Researcher: An aspartate on a target loop lies against both contacting helices of an 88-residue minibinder. The target is an archaeal L-threonylcarbamoyladenylate synthase.

Target sequence: METVNKDEFLSKKHFMITKLRQAIYVYPTDTIYGIGCNAEEADQVSKIRELKQRADMPFSVIAPSKEWIKDNCEVDEKARGWIEKLPGPYTLILKLKNKGAVASTVNIGKSTLGVRIPDNWFSMMVAQAGVPVITTSANVAGRDFMTCPEDLDSDIKKGVDYLIDDGTINGKPSTLVFLDKESVDLKER

Starting binder: DARLLRDVERLARTRHRLSSREMLRIYRAGFREYRRQRRALERSGDEDSPEGRRRAAYLRRALLLLLEIYAEHRAENDDDDDDDADYD

A model of the two together, with the target as the first chain:
Amino acid sequence: METVNKDEFLSKKHFMITKLRQAIYVYPTDTIYGIGCNAEEADQVSKIRELKQRADMPFSVIAPSKEWIKDNCEVDEKARGWIEKLPGPYTLILKLKNKGAVASTVNIGKSTLGVRIPDNWFSMMVAQAGVPVITTSANVAGRDFMTCPEDLDSDIKKGVDYLIDDGTINGKPSTLVFLDKESVDLKER
Amino acid sequence: DARLLRDVERLARTRHRLSSREMLRIYRAGFREYRRQRRALERSGDEDSPEGRRRAAYLRRALLLLLEIYAEHRAENDDDDDDDADYD
């Protein structure tokens, strides 16, 4: 595992953008540290599922743009309003209209996908990579959230190519916004 | 080992006969077996040998196929309002 801070990432930005498409990384968000990969790569998604010890739960994605969300998800009037609130600490649960938008191992047969655009500098790098990125907490399932680089579980570290170090991030998980039904439902975590 | 991959391939051909509950149980058991064999390979220290690399590739392929079988079965059989997903 190679650790890079924001300045180091940006100093070799074009190289790192390529790695966002090809590697497994722990990365900063506006809420908590995440672990991710290109969500189109079924093999890499299965590796993250192994590292987290999370067999049967769907993952969310960081969308590269609002246009990506509109192209791949069913977007009605209420969903449009919530998409306009992005970037922010929200994960929108939307019905997926393009089954090829992510590997089937991401949402594991569900008709919905969780999508978000975190309000931080890393989201701009995902946008430049132009691919959806798996977003899930950077911890083994059932353990505490990672708040700083020192908190990263050694078993997860073994399967990660890059740790993108943005110091201490001591937030709470994003708010879930369920937009796949007639009424909107919110779940704070 | 190649036995796990063959068992998973057999599951692919018979999955349509399984209920969602049976499929989930078999999937979870398969995931645990994969993890057990993967950790045994890591503890052996042979992971970087030609045999160890071939064994790691078989295990990874078995896991991927198991995930795909589960996803396909769920898509065919489950209408699910599950909101307990691993969202960041």

Modeller: That aspartate is Asp56. All structures and binding effects here are computed, and none is measured. Each mutant alters the incumbent, the best binder so far.

Researcher: Take arginine 28 to asparagine in binder helix 2, where the arginine forms a salt bridge with target Asp56. Is this a better binder?

Modeller: No, it is predicted to be poorer, with no reliable bound arrangement. Short, neutral asparagine probably cannot replace that charge pairing.

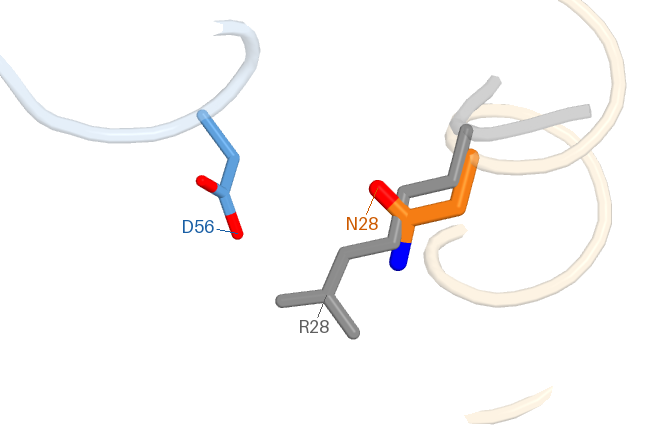
Arginine 28 to asparagine near Asp56, with the old side chain gray, the new one orange and target residues blue. These views use one predicted model apiece and draw its polar contacts as dashes; only those that persist from model to model count as bonds in the text.

Researcher: In helix 3, leucine 67 to tyrosine changes a residue touching target Ser46, Arg49 and Thr105. Is the target held more firmly?

Modeller: About as firmly, by prediction, so leucine stays. Tyrosine keeps those neighbours and hydrogen-bonds to Ser46, but binder Leu64 and Ala71 lose packing, perhaps cancelling the benefit.

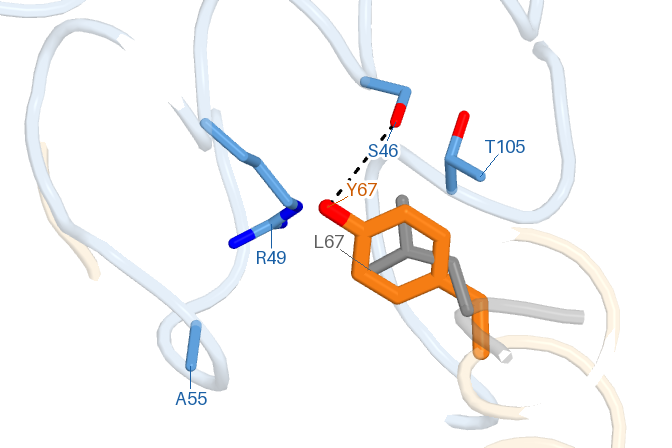
Leucine 67 to tyrosine, with target Ser46, Arg49 and Thr105.

Researcher: What is the likely effect of tyrosine 70 to leucine? This helix 3 ring rests on target Asp56.

Modeller: A predicted loss, and the binder's placement becomes uncertain. In this version of the binder, the ring may be needed to brace the target loop.

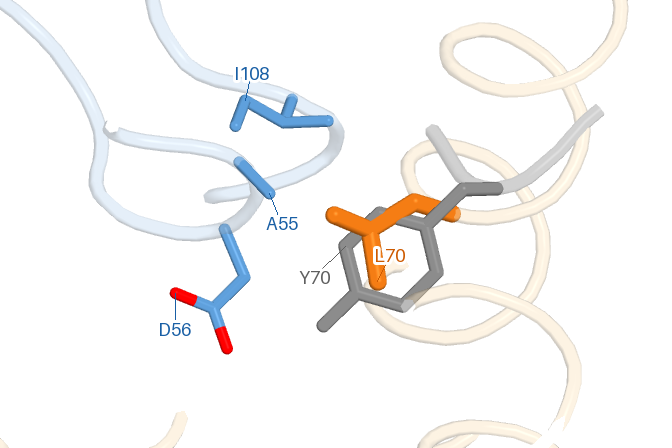
Tyrosine 70 to leucine, with target Ala55, Asp56 and Ile108.

Researcher: Does leucine 67 to glutamine, again facing target Ser46, Arg49 and Thr105, improve or worsen binding?

Modeller: It improves predicted binding and becomes the incumbent. Glutamine hydrogen-bonds to Ser46 and still touches Thr105, while binder Arg74 bonds to the Asp56 backbone. Tyrosine also reaches Ser46, so a slimmer polar group may simply fit better.

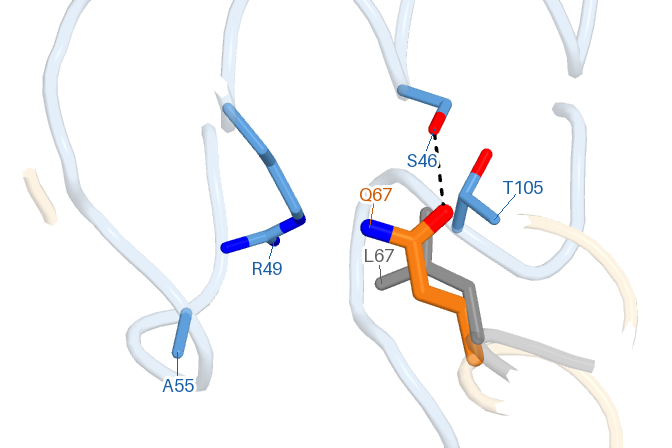
Leucine 67 to glutamine, with target Ser46, Arg49 and Thr105.

Researcher: Consider tyrosine 27 to phenylalanine, arginine 35 to tyrosine, tyrosine 70 to histidine and alanine 71 to leucine. Tyr27 hydrogen-bonds to the target's Ala55 backbone and Arg35 to Gln53; Tyr70 touches Asp56 and Ile108, and Ala71 touches Ile108. A better binder?

Modeller: A far poorer one in the prediction, without a dependable docking position. Lost hydrogen bonds or crowding near Ile108 could contribute, but no mutation is isolated.

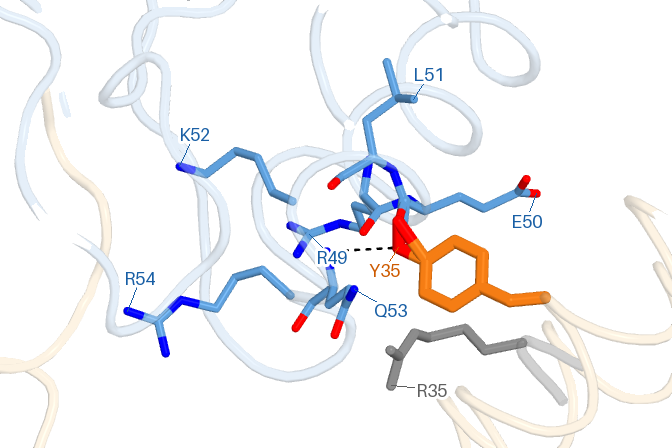
Arginine 35 to tyrosine, with target Glu50, Gln53 and Arg54.

Researcher: Take leucine 65 to arginine, glutamate 68 to leucine, alanine 85 to arginine and tyrosine 87 to tryptophan. Leu65 has no lasting contact, Glu68 grazes target Ser104, and Ala85 grazes Leu176. Tyr87, in the binder's tail, lies against target Pro58, Phe59, Ile93, Gly114 and Leu176. Is the hold firmer?

Modeller: Yes, as modelled, and all four carry forward. Trp87 adds target Lys110 and Phe178 while leaving Gly114, and Arg85 pairs with target Asp185. Arg65 and Leu68 contribute little contact. The tail may explain the gain, though credit cannot be divided.

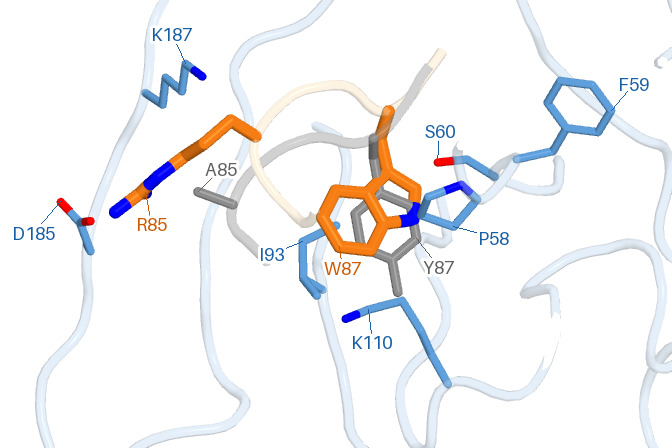
Tyrosine 87 to tryptophan and alanine 85 to arginine, with target Pro58, Ile93 and Asp185.

Researcher: What about arginine 60 to leucine with arginine 74 to phenylalanine, both in helix 3? Arg60 touches target Lys47; Arg74 runs along Ile108, Gly109 and Lys110.

Modeller: Expect a large loss. Leu60 falls out of contact and Phe74 keeps only Gly109. The arginines' reach may outweigh the cost of lying near lysines.

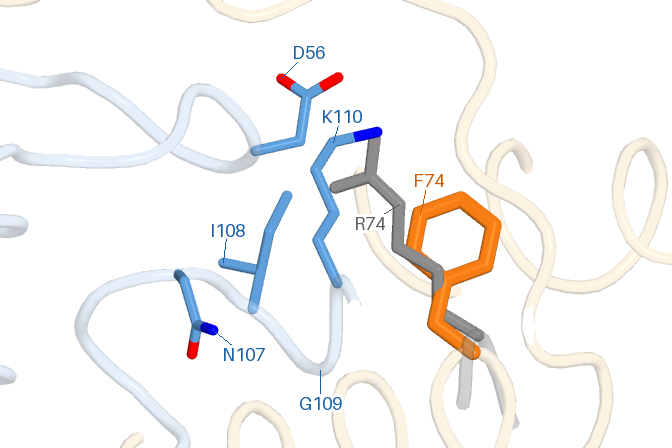
Arginine 74 to phenylalanine, with target Ile108, Gly109 and Lys110.

Researcher: Does arginine 39 to lysine help or hurt? This helix 2 residue has no consistent target contact.

Modeller: It looks neutral in the prediction and is not kept. Lysine also stays clear and preserves the charge, which probably explains it.

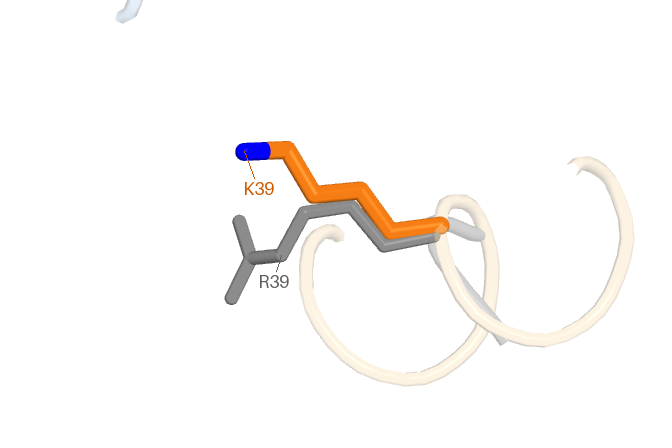
Arginine 39 to lysine, with no target residue near enough to draw.

Researcher: Does arginine 60 to tryptophan, beside target Lys47, make a better binder?

Modeller: No, the model rates it poorer. Tryptophan touches target Asp43, Ser46 and Lys47, but binder Tyr34 loses its bond to Glu50 and Leu64 leaves Ala42 and Asp43. The bulky ring may displace its neighbours.

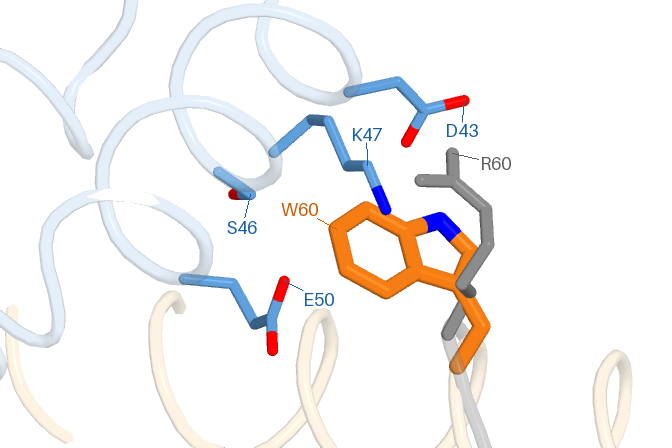
Arginine 60 to tryptophan, with target Asp43, Ser46 and Lys47.

Researcher: Combine tyrosine 27 to phenylalanine, aspartate 84 to serine, arginine 85 to glutamate and aspartate 86 to asparagine. These residues respectively bond to the target's Ala55 backbone, graze Lys110, pair with Asp185 and touch Met57. A firmer hold?

Modeller: A less firm one is predicted. Glu85 pairs with target Lys187, and Ser84 and Asn86 touch Met57. Phe27 still packs but lacks the hydroxyl for the backbone bond, a plausible cost that cannot be separated from the tail mutations.

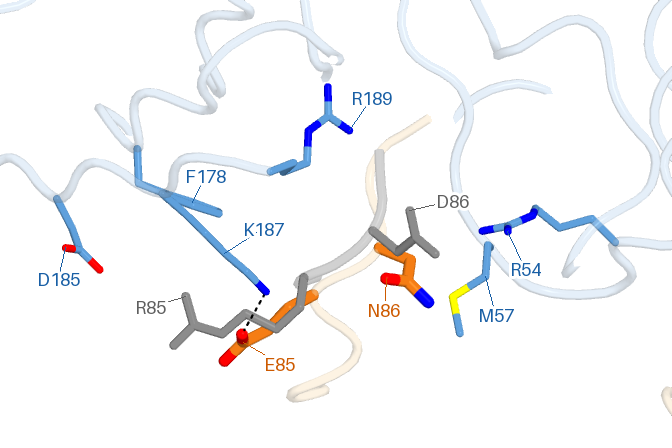
Arginine 85 to glutamate and aspartate 86 to asparagine, with target Met57, Asp185 and Lys187.

Researcher: What follows from glutamine 67 to aspartate with arginine 74 to tyrosine? Gln67 bonds to target Ser46, and Arg74 lines Ile108 through Lys110.

Modeller: A large computed loss. Asp67 keeps the hydrogen bond but loses its packing; Tyr74 bonds to Lys110 but leaves Ile108. Both mutants with a ring at 74 fare badly, suggesting arginine fits better, although each carries another mutation.

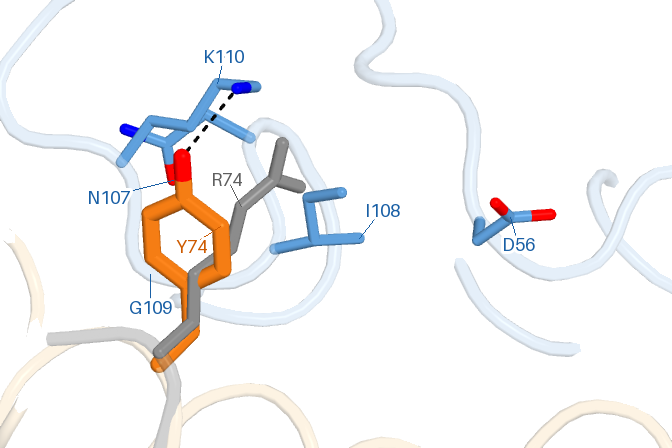
Arginine 74 to tyrosine, with target Ile108, Gly109 and Lys110.

Researcher: Do tyrosine 58 to arginine and tryptophan 87 to phenylalanine improve binding? Binder Tyr58 stays off the target, while Trp87 sits among target Pro58, Phe59, Ile93, Lys110, Leu176 and Phe178.

Modeller: The prediction is neutral, so the incumbent stands. Arg58 remains out of contact. Phe87 gives up Phe59 and Lys110 but keeps the rest, so a smaller ring seems sufficient for this largely hydrophobic pocket.

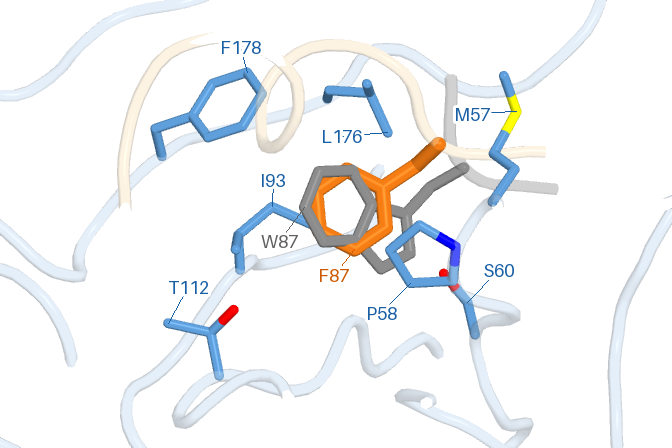
Tryptophan 87 to phenylalanine, with target Pro58, Ile93, Leu176 and Phe178.

Researcher: Take leucine 64 to methionine, alanine 75 to leucine, aspartate 79 to glutamate and aspartate 81 to serine. Leu64 touches target Ala42 and Asp43, Ala75 touches Gly109, Asp79 has no regular partner, and Asp81 brushes Lys181. A better binder?

Modeller: Much poorer, by prediction. Met64 and Leu75 keep the same partners, Glu79 and Ser81 have none, and binder Asp80 gains a salt bridge to Lys110. These contacts do not explain the drop.

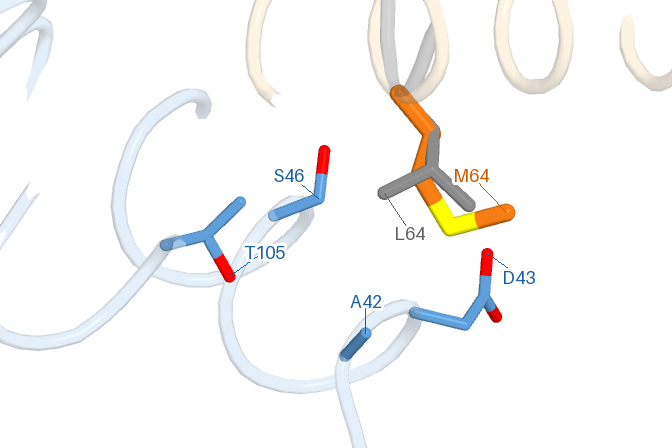
Leucine 64 to methionine, with target Ala42, Asp43 and Ser46.

Researcher: Do glutamate 47 to alanine and alanine 56 to serine tighten the hold? These binder residues, in a loop and helix 3, lie away from the interface.

Modeller: The modelled hold is just as firm, presumably because neither replacement reaches the target. Neither is kept.

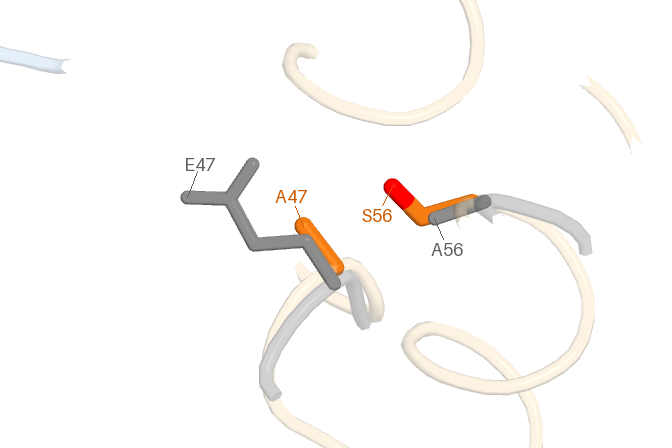
Glutamate 47 to alanine and alanine 56 to serine, with no target residue close enough to show.

Researcher: What is the likely effect of glutamate 42 to alanine, given its salt bridge from helix 2 to target Lys158?

Modeller: No real change is predicted, and glutamate stays. The bridge disappears, so it probably adds little, as is common for charge pairs exposed to water.

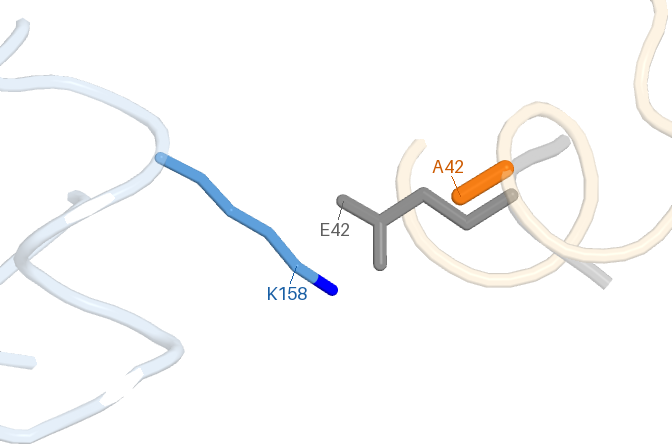
Glutamate 42 to alanine, with target Lys158.

Researcher: Does leucine 63 to serine with tyrosine 70 to leucine help or hurt? Leu63 skims target Ser46 and Glu50; Tyr70 covers Asp56 and Ile108.

Modeller: Neither, by prediction, so the incumbent remains. Leu70 keeps only Ile108, while Ser63 hydrogen-bonds to Glu50. That bond, or the mutations adopted since, may explain why leucine is tolerated this time.

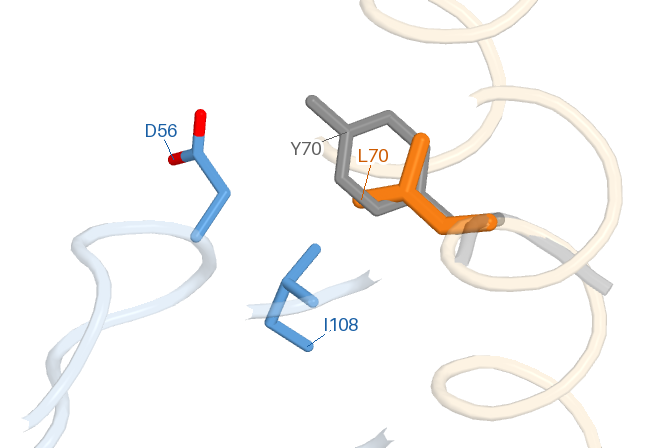
Tyrosine 70 to leucine, with target Asp56 and Ile108.

Researcher: Do tyrosine 34 to alanine and tyrosine 70 to phenylalanine make a better binder? Tyr34, in helix 2, hydrogen-bonds to target Glu50, and Tyr70 touches Asp56 and Ile108.

Modeller: Yes, it is predicted to be better, and both are kept. Phe70 retains its partners, so the hydroxyl looks dispensable. Ala34 loses contact, but binder Phe31, Arg35 and Leu63 now pack against Glu50, perhaps using the freed space. Either mutation could be responsible.

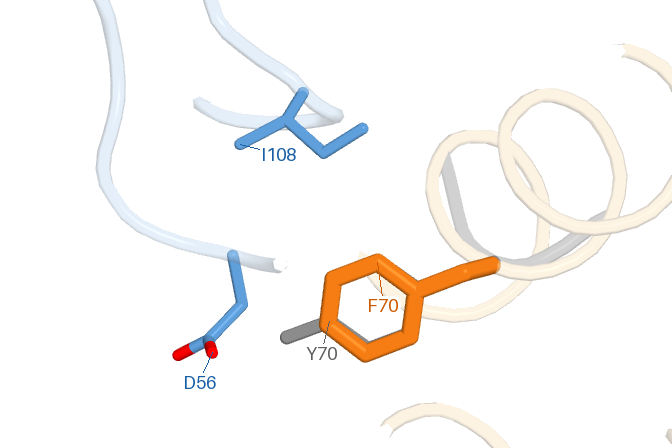
Tyrosine 70 to phenylalanine, with target Asp56 and Ile108.

Researcher: Which design is best overall?

Modeller: That one, predicted to bind far better than the start, with a confidently modelled interface.

Final binder: DARLLRDVERLARTRHRLSSREMLRIYRAGFREARRQRRALERSGDEDSPEGRRRAAYLRRALLRLQLIFAEHRAENDDDDDDDRDWD

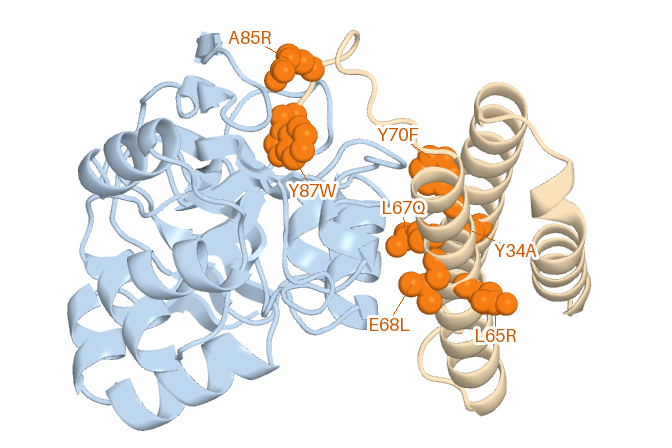
The whole final complex, with the target pale blue, the binder pale orange and side chains differing from the start as orange spheres.

Researcher: What does this target want from a binder?

Modeller: The predictions favor surrounding target Asp56 with an arginine at binder position 28, a tyrosine at 27 bonding to the Ala55 backbone, and preferably a ring at 70 that also reaches Ile108. They favor glutamine at 67 against target Ser46, arginine at 74 along Ile108 through Lys110, and an aromatic at 87 among Pro58, Ile93 and Leu176. Target Glu50 can be met by several side chains, and the bridge to Lys158 appears optional. They argue against asparagine at 28 and tryptophan at 60 and, less certainly because other mutations accompany them, against rings at 74 or removing the hydroxyl at 27.